User: What chemical problem does the site on this Sphingobacteriaceae transcriptional regulator pose for a 92-residue minibinder?

Target, possibly one domain of the protein: MQPAVKKSPLLFVTWQHLHILTQQCETTCRLELSRYCSKYGVERLHIYQLCEEYHLTREQLYFHLNM

Starting binder: MRRLVRLAENLLDTIRRYPSPGHAIIYGLQADYIERILRAEAGELSPRLVRRVRRQIRRLKRAIRRIPREGMRAVREAEREAEELVRILRNA

A model of the two together, with the target as the first chain:
């Protein structure tokens, strides 16, 4: 059964989110996060920007992040 | 069923647009989500179709898992397996 409405309290990506998604070490995840921030011209990477980078919907990302 | 077809088509399009070993993680995430949706919709589908689609997803994921070792050869194999998955779902 699909869960009811899921609230999304977090809109910004951390290195830990990338670790969960990619299984890469902390150093790699921090470097990739920094690279994405530079690419999108932001200080903090928004979840929608990660969706764009990974070609995934927000629902797909939340599924993989167990959110 | 339309959601499964769209998801499979999106995966195939992703492989075709971004055919590289560096995208293996992205392909895997999409394949895992397709499997999730298949499980959620399985009660609406014939058991025979579910088994066929699950088998094809397993073939696809196996190809994706080989990409770190085999590079573009496995990427091309994943593309073929995604094409077959789309075909199965479209013709269901």

Expert: The largely helical site mixes aliphatic and aromatic side chains with histidines, glutamates and other polar groups. A binder must cover the greasy parts without stranding polar atoms away from water. All structures and shifts in binding here are computed predictions rather than observations. Each trial alters the best binder so far, called the reference, and is compared with it.

User: What does Ile25→Val do in the binder's second helix?

Expert: The starting binder has no reliable placement on the target, so its contacts are unknown. Predicted affinity is about the same, and the start remains the reference. The variant's placement is uncertain too.

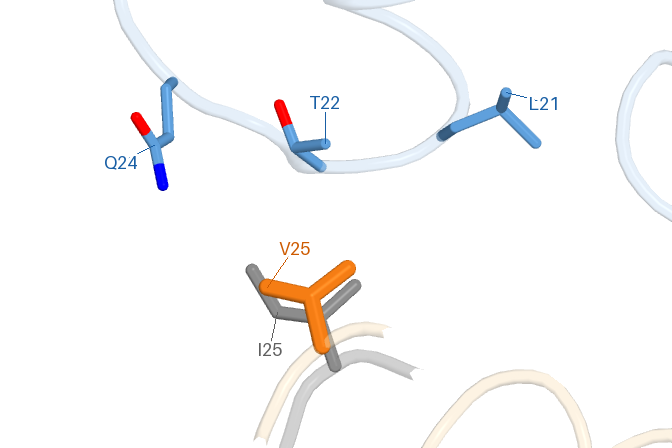
Ile25→Val with target Leu21, Thr22 and Gln24, showing the old side chain in gray, the new in orange and target residues in blue. Here and below, any dashes link polar atoms that lie close in one sampled model; the text follows the consensus of the predictions, so the two can differ.

User: And Tyr18→Thr + Leu29→His?

Expert: Tyr18 lies in a loop and Leu29 in helix 2, with no known partners. Predicted affinity decreases. The variant remains unplaced, and neither change can be blamed individually.

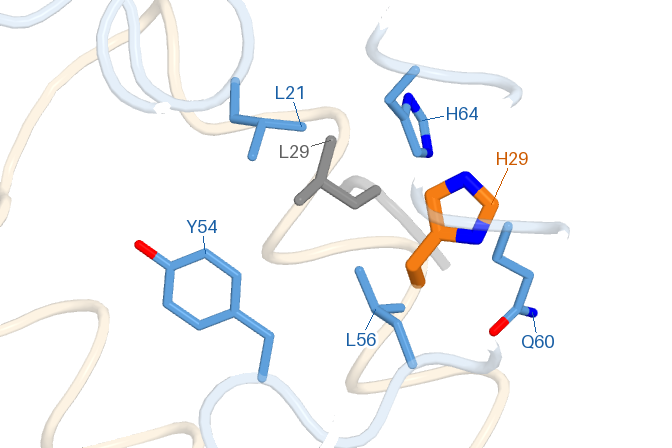
Leu29→His with target Leu21, Tyr54, Leu56, Gln60 and His64.

User: What about Tyr33→Leu?

Expert: This removes an aromatic ring of unknown contacts from helix 2. Predicted affinity is lower, with no dependable structure to explain why.

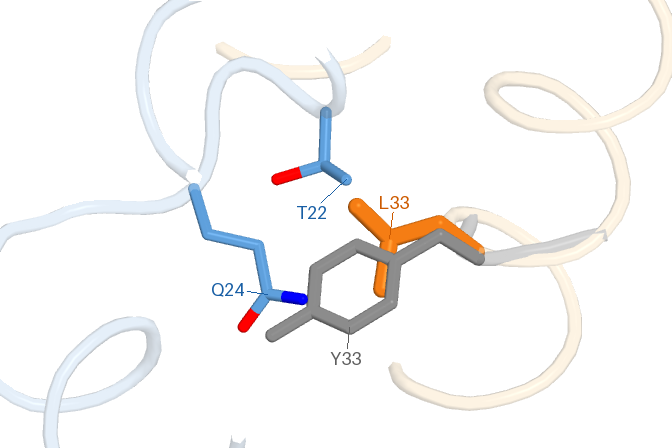
Tyr33→Leu with target Thr22 and Gln24, the old binder overlaid on the new pose.

User: How does Asp32→Met + Tyr33→Arg fare?

Expert: These helix 2 neighbors have no assignable contacts, and replacing them makes the binder more positive. Predicted affinity decreases. The binding mode stays unresolved, as does each change's share.

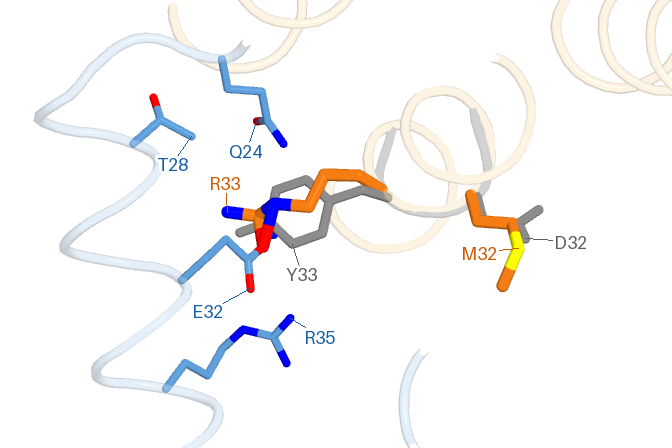
Asp32→Met + Tyr33→Arg with target Gln24, Thr28, Glu32 and Arg35, the old binder overlaid on the new pose.

User: And Gln30→Glu?

Expert: A helix 2 amide, its partners unknown, becomes a similarly sized acid. Predicted affinity is lower. The charge may be unwelcome, but no trustworthy pose confirms that.

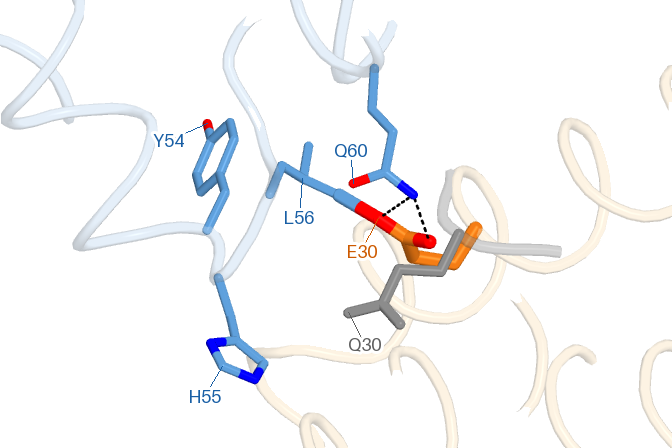
Gln30→Glu with target Tyr54, His55, Leu56 and Gln60.

User: What happens with Tyr18→Pro + Ser20→Ile?

Expert: Both are loop residues without established contacts. Predicted affinity increases, and this becomes the reference. The binder now has a defined placement, with its Ile20 against target Tyr54, while Pro18 makes no lasting contact. Isoleucine plausibly offers the ring a nonpolar surface, and proline may stiffen the loop, but their effects cannot be separated.

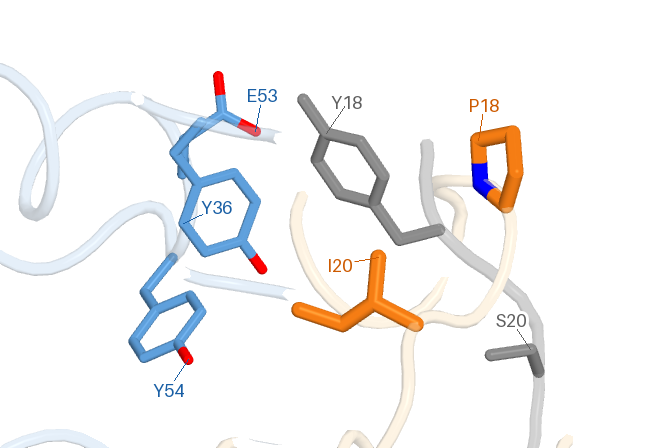
Tyr18→Pro + Ser20→Ile with target Tyr36, Glu53 and Tyr54, the old binder overlaid on the new pose.

User: What does Leu29→Ala do?

Expert: In the reference, Leu29 nestles against target Leu21 and His64, and its backbone hydrogen-bonds to that histidine. Predicted affinity decreases. The placement becomes uncertain, perhaps because a methyl group cannot fill the space leucine occupies.

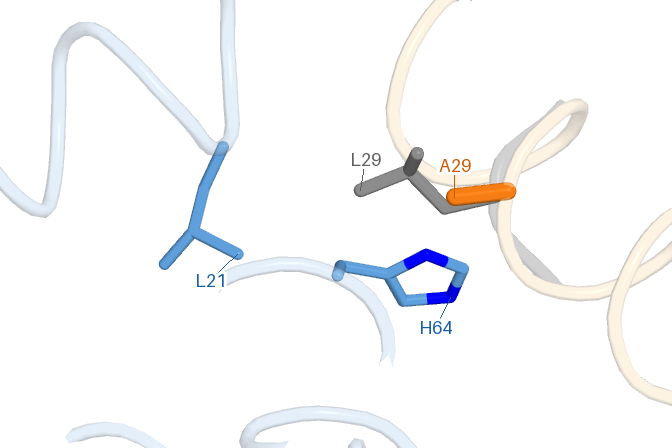
Leu29→Ala with target Leu21 and His64.

User: And Tyr33→His?

Expert: Tyr33 lies against target Glu59, Gln60 and Phe63, hydrogen-bonding to Glu59. With histidine, predicted affinity is lower and no clear pose emerges. Since leucine also loses here, the position may prefer a large aromatic side chain.

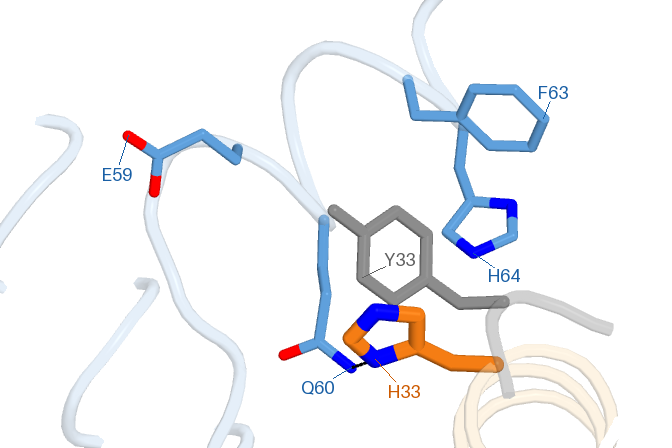
Tyr33→His with target Glu59, Gln60, Phe63 and His64.

User: How about Arg17→Asn in the loop?

Expert: Arg17 rests against target His55 and hydrogen-bonds to it. Predicted affinity decreases, and the new contacts cannot be assigned. Asparagine can form hydrogen bonds too, but probably lacks the reach.

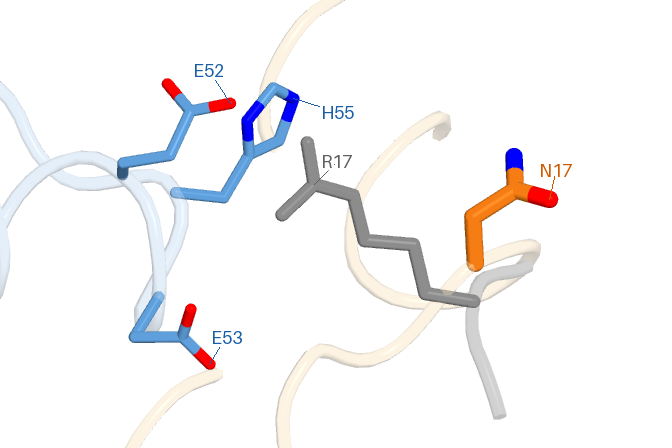
Arg17→Asn with target Glu52, Glu53 and His55, the variant overlaid on the earlier pose.

User: What does Ile25→Val do on this reference?

Expert: Here Ile25 touches target Thr22 and Gln23. Predicted affinity is higher, and valine is carried forward. It touches the same residues, so the contacts do not explain the gain. The same change is neutral in the starting binder, suggesting that trimming one carbon matters only once the binder is seated.

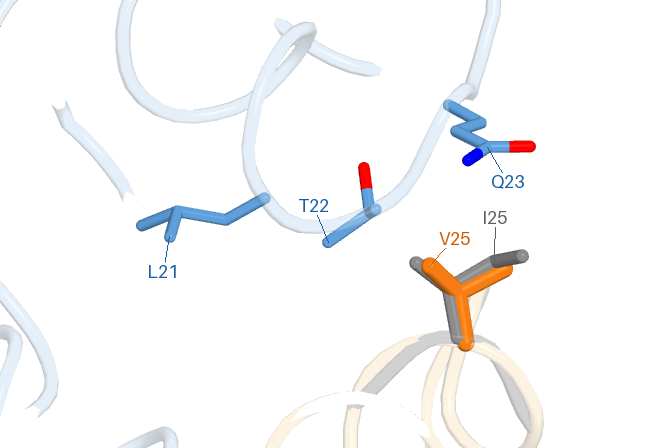
Ile25→Val with target Leu21, Thr22 and Gln23.

User: And Leu29→Glu?

Expert: Leu29 still meets target Leu21 and His64, with its backbone bond intact. Predicted affinity decreases sharply, and the pose is no longer dependable. Burying a carboxylate beside the target's leucine would likely cost it favorable interactions with water.

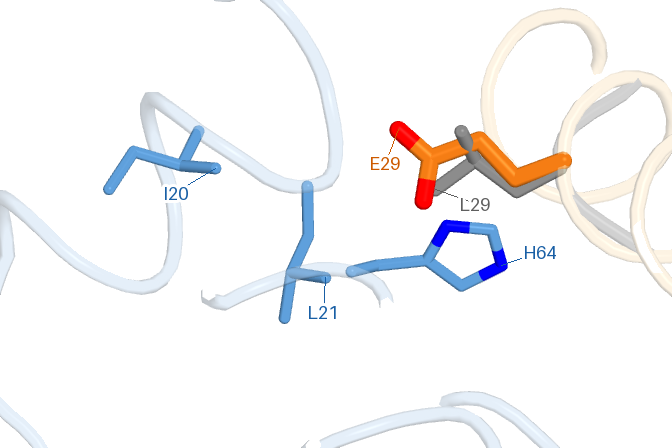
Leu29→Glu with target Ile20, Leu21 and His64, the variant overlaid on the earlier pose.

User: What about Leu29→Tyr?

Expert: An aromatic ring replaces the same leucine against target Leu21 and His64. Predicted affinity is far lower, with no settled placement. Tyrosine may be too bulky or polar. Alongside alanine, glutamate and the paired histidine change, this suggests a need for a medium-sized aliphatic group.

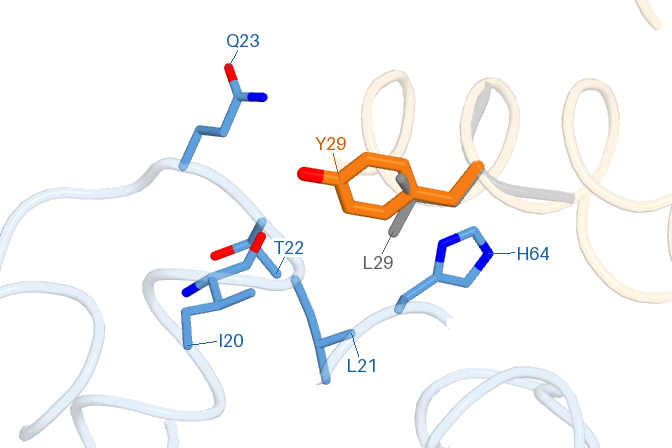
Leu29→Tyr with target Ile20, Leu21, Thr22, Gln23 and His64, the variant overlaid on the earlier pose.

User: How does Asp13→Tyr fare in helix 1?

Expert: Asp13 only grazes target His55. Predicted affinity decreases greatly, and the variant cannot be placed reliably. So light a contact does not explain the loss, though the ring might crowd the histidine, or aspartate might help position nearby binder side chains.

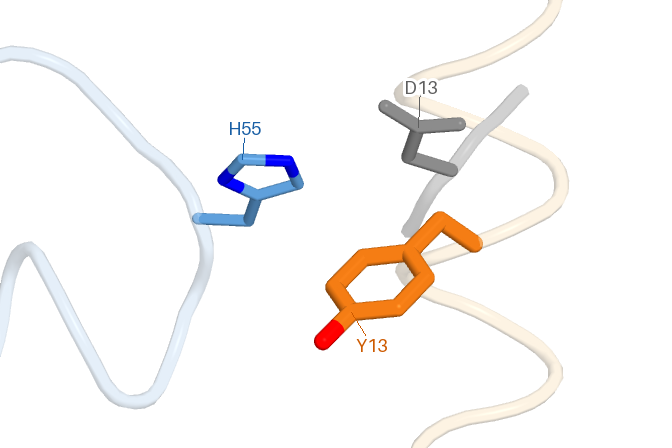
Asp13→Tyr with target His55.

User: And Arg17→Gln + Gln30→Asp?

Expert: In this reference, Arg17 hydrogen-bonds to the backbone of target Glu52 besides touching and bonding to His55. Binder Gln30 bonds to the backbone of target His55 and leans on Leu56. Predicted affinity is much lower, and the pose becomes unclear. Both replacements are shorter, and aspartate lacks glutamine's hydrogen-bond donor, so lost bonds are a plausible cause, although neither change is isolated.

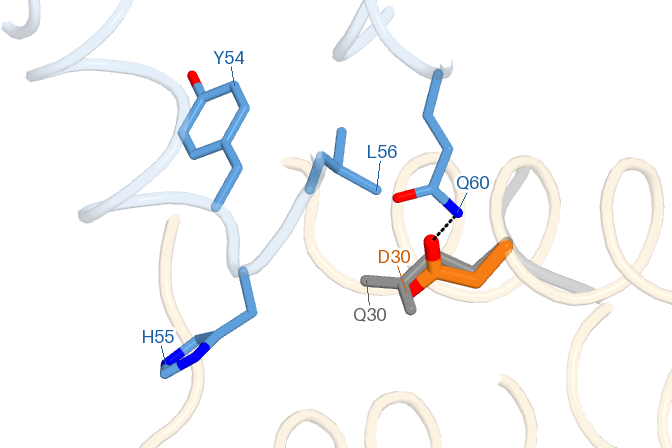
Gln30→Asp with target Tyr54, His55, Leu56 and Gln60.

User: What happens with Asn10→Arg?

Expert: Asn10, in helix 1, touches target His55 and hydrogen-bonds to both its backbone and its side chain. Predicted affinity increases greatly, making this the reference. Arg10 keeps those interactions and also reaches target Thr57. The longer side chain probably covers more surface, and its charge may suit a site containing several glutamates.

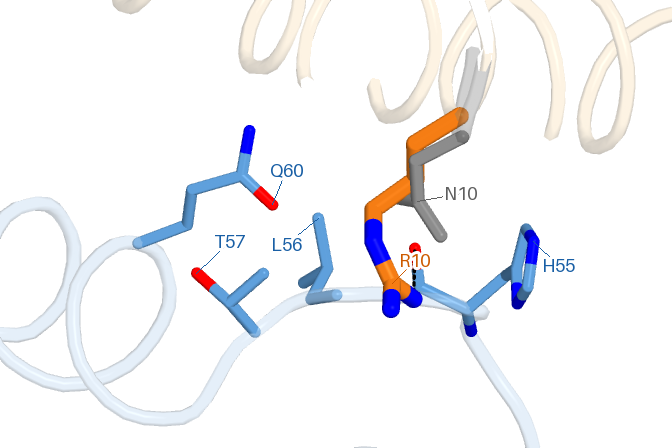
Asn10→Arg with target His55, Leu56, Thr57 and Gln60.

User: And Met72→Pro?

Expert: Met72, in helix 4, has no persistent contact with the target. Predicted affinity is essentially unchanged, so the reference keeps methionine. Proline makes no regular contact either. It often disrupts helices, but any distortion here may be too remote to matter.

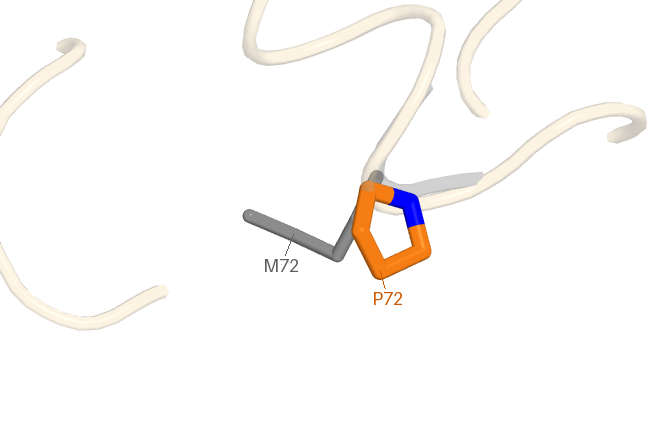
Met72→Pro, with no target residue near enough to be drawn.

User: Which design is best overall?

Expert: It carries Asn10→Arg + Tyr18→Pro + Ser20→Ile + Ile25→Val. Its predicted affinity is far higher than the starting binder's, and its interface is confidently modelled.

Final binder: MRRLVRLAERLLDTIRRPPIPGHAVIYGLQADYIERILRAEAGELSPRLVRRVRRQIRRLKRAIRRIPREGMRAVREAEREAEELVRILRNA

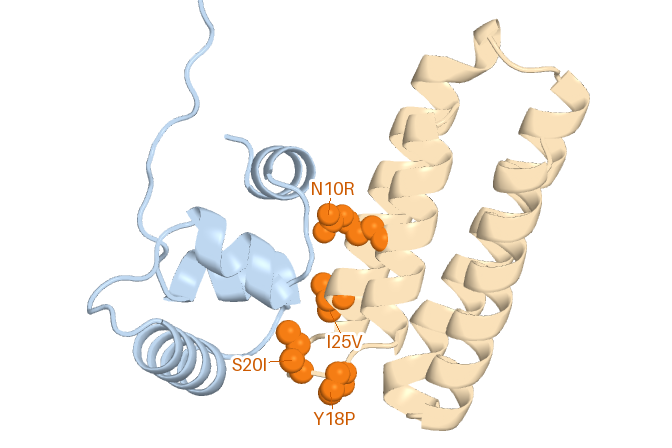
The whole final complex, with the target pale blue, the binder pale orange and side chains that differ from the start as orange spheres.

User: What does this target want from a binder?

Expert: The predictions favor long hydrogen-bond donors around target His55, supplied by binder Arg10, Arg17 and Gln30, with Thr14 adding contact.

They also favor fitted nonpolar side chains alongside that network. Binder Leu29 meets target Leu21 and His64, and the compact binder Val25 meets target Thr22 and Gln23. Binder Ile20 and Ile26 cover target Tyr54, though Ile20 is supported only together with Pro18. Binder Tyr33 lays a large ring against target Gln60 and Phe63, and its hydrogen bond to Glu59 is absent from the final model. Two untested contacts complete the interface: binder Pro21 with target Thr28 and Glu32, and binder Arg36 with target Phe63.

On the binder, the predictions argue against shortening Arg17, placing an acid at position 30 or tyrosine at 13, replacing Tyr33 with something smaller, and making position 29 tiny, acidic or aromatic.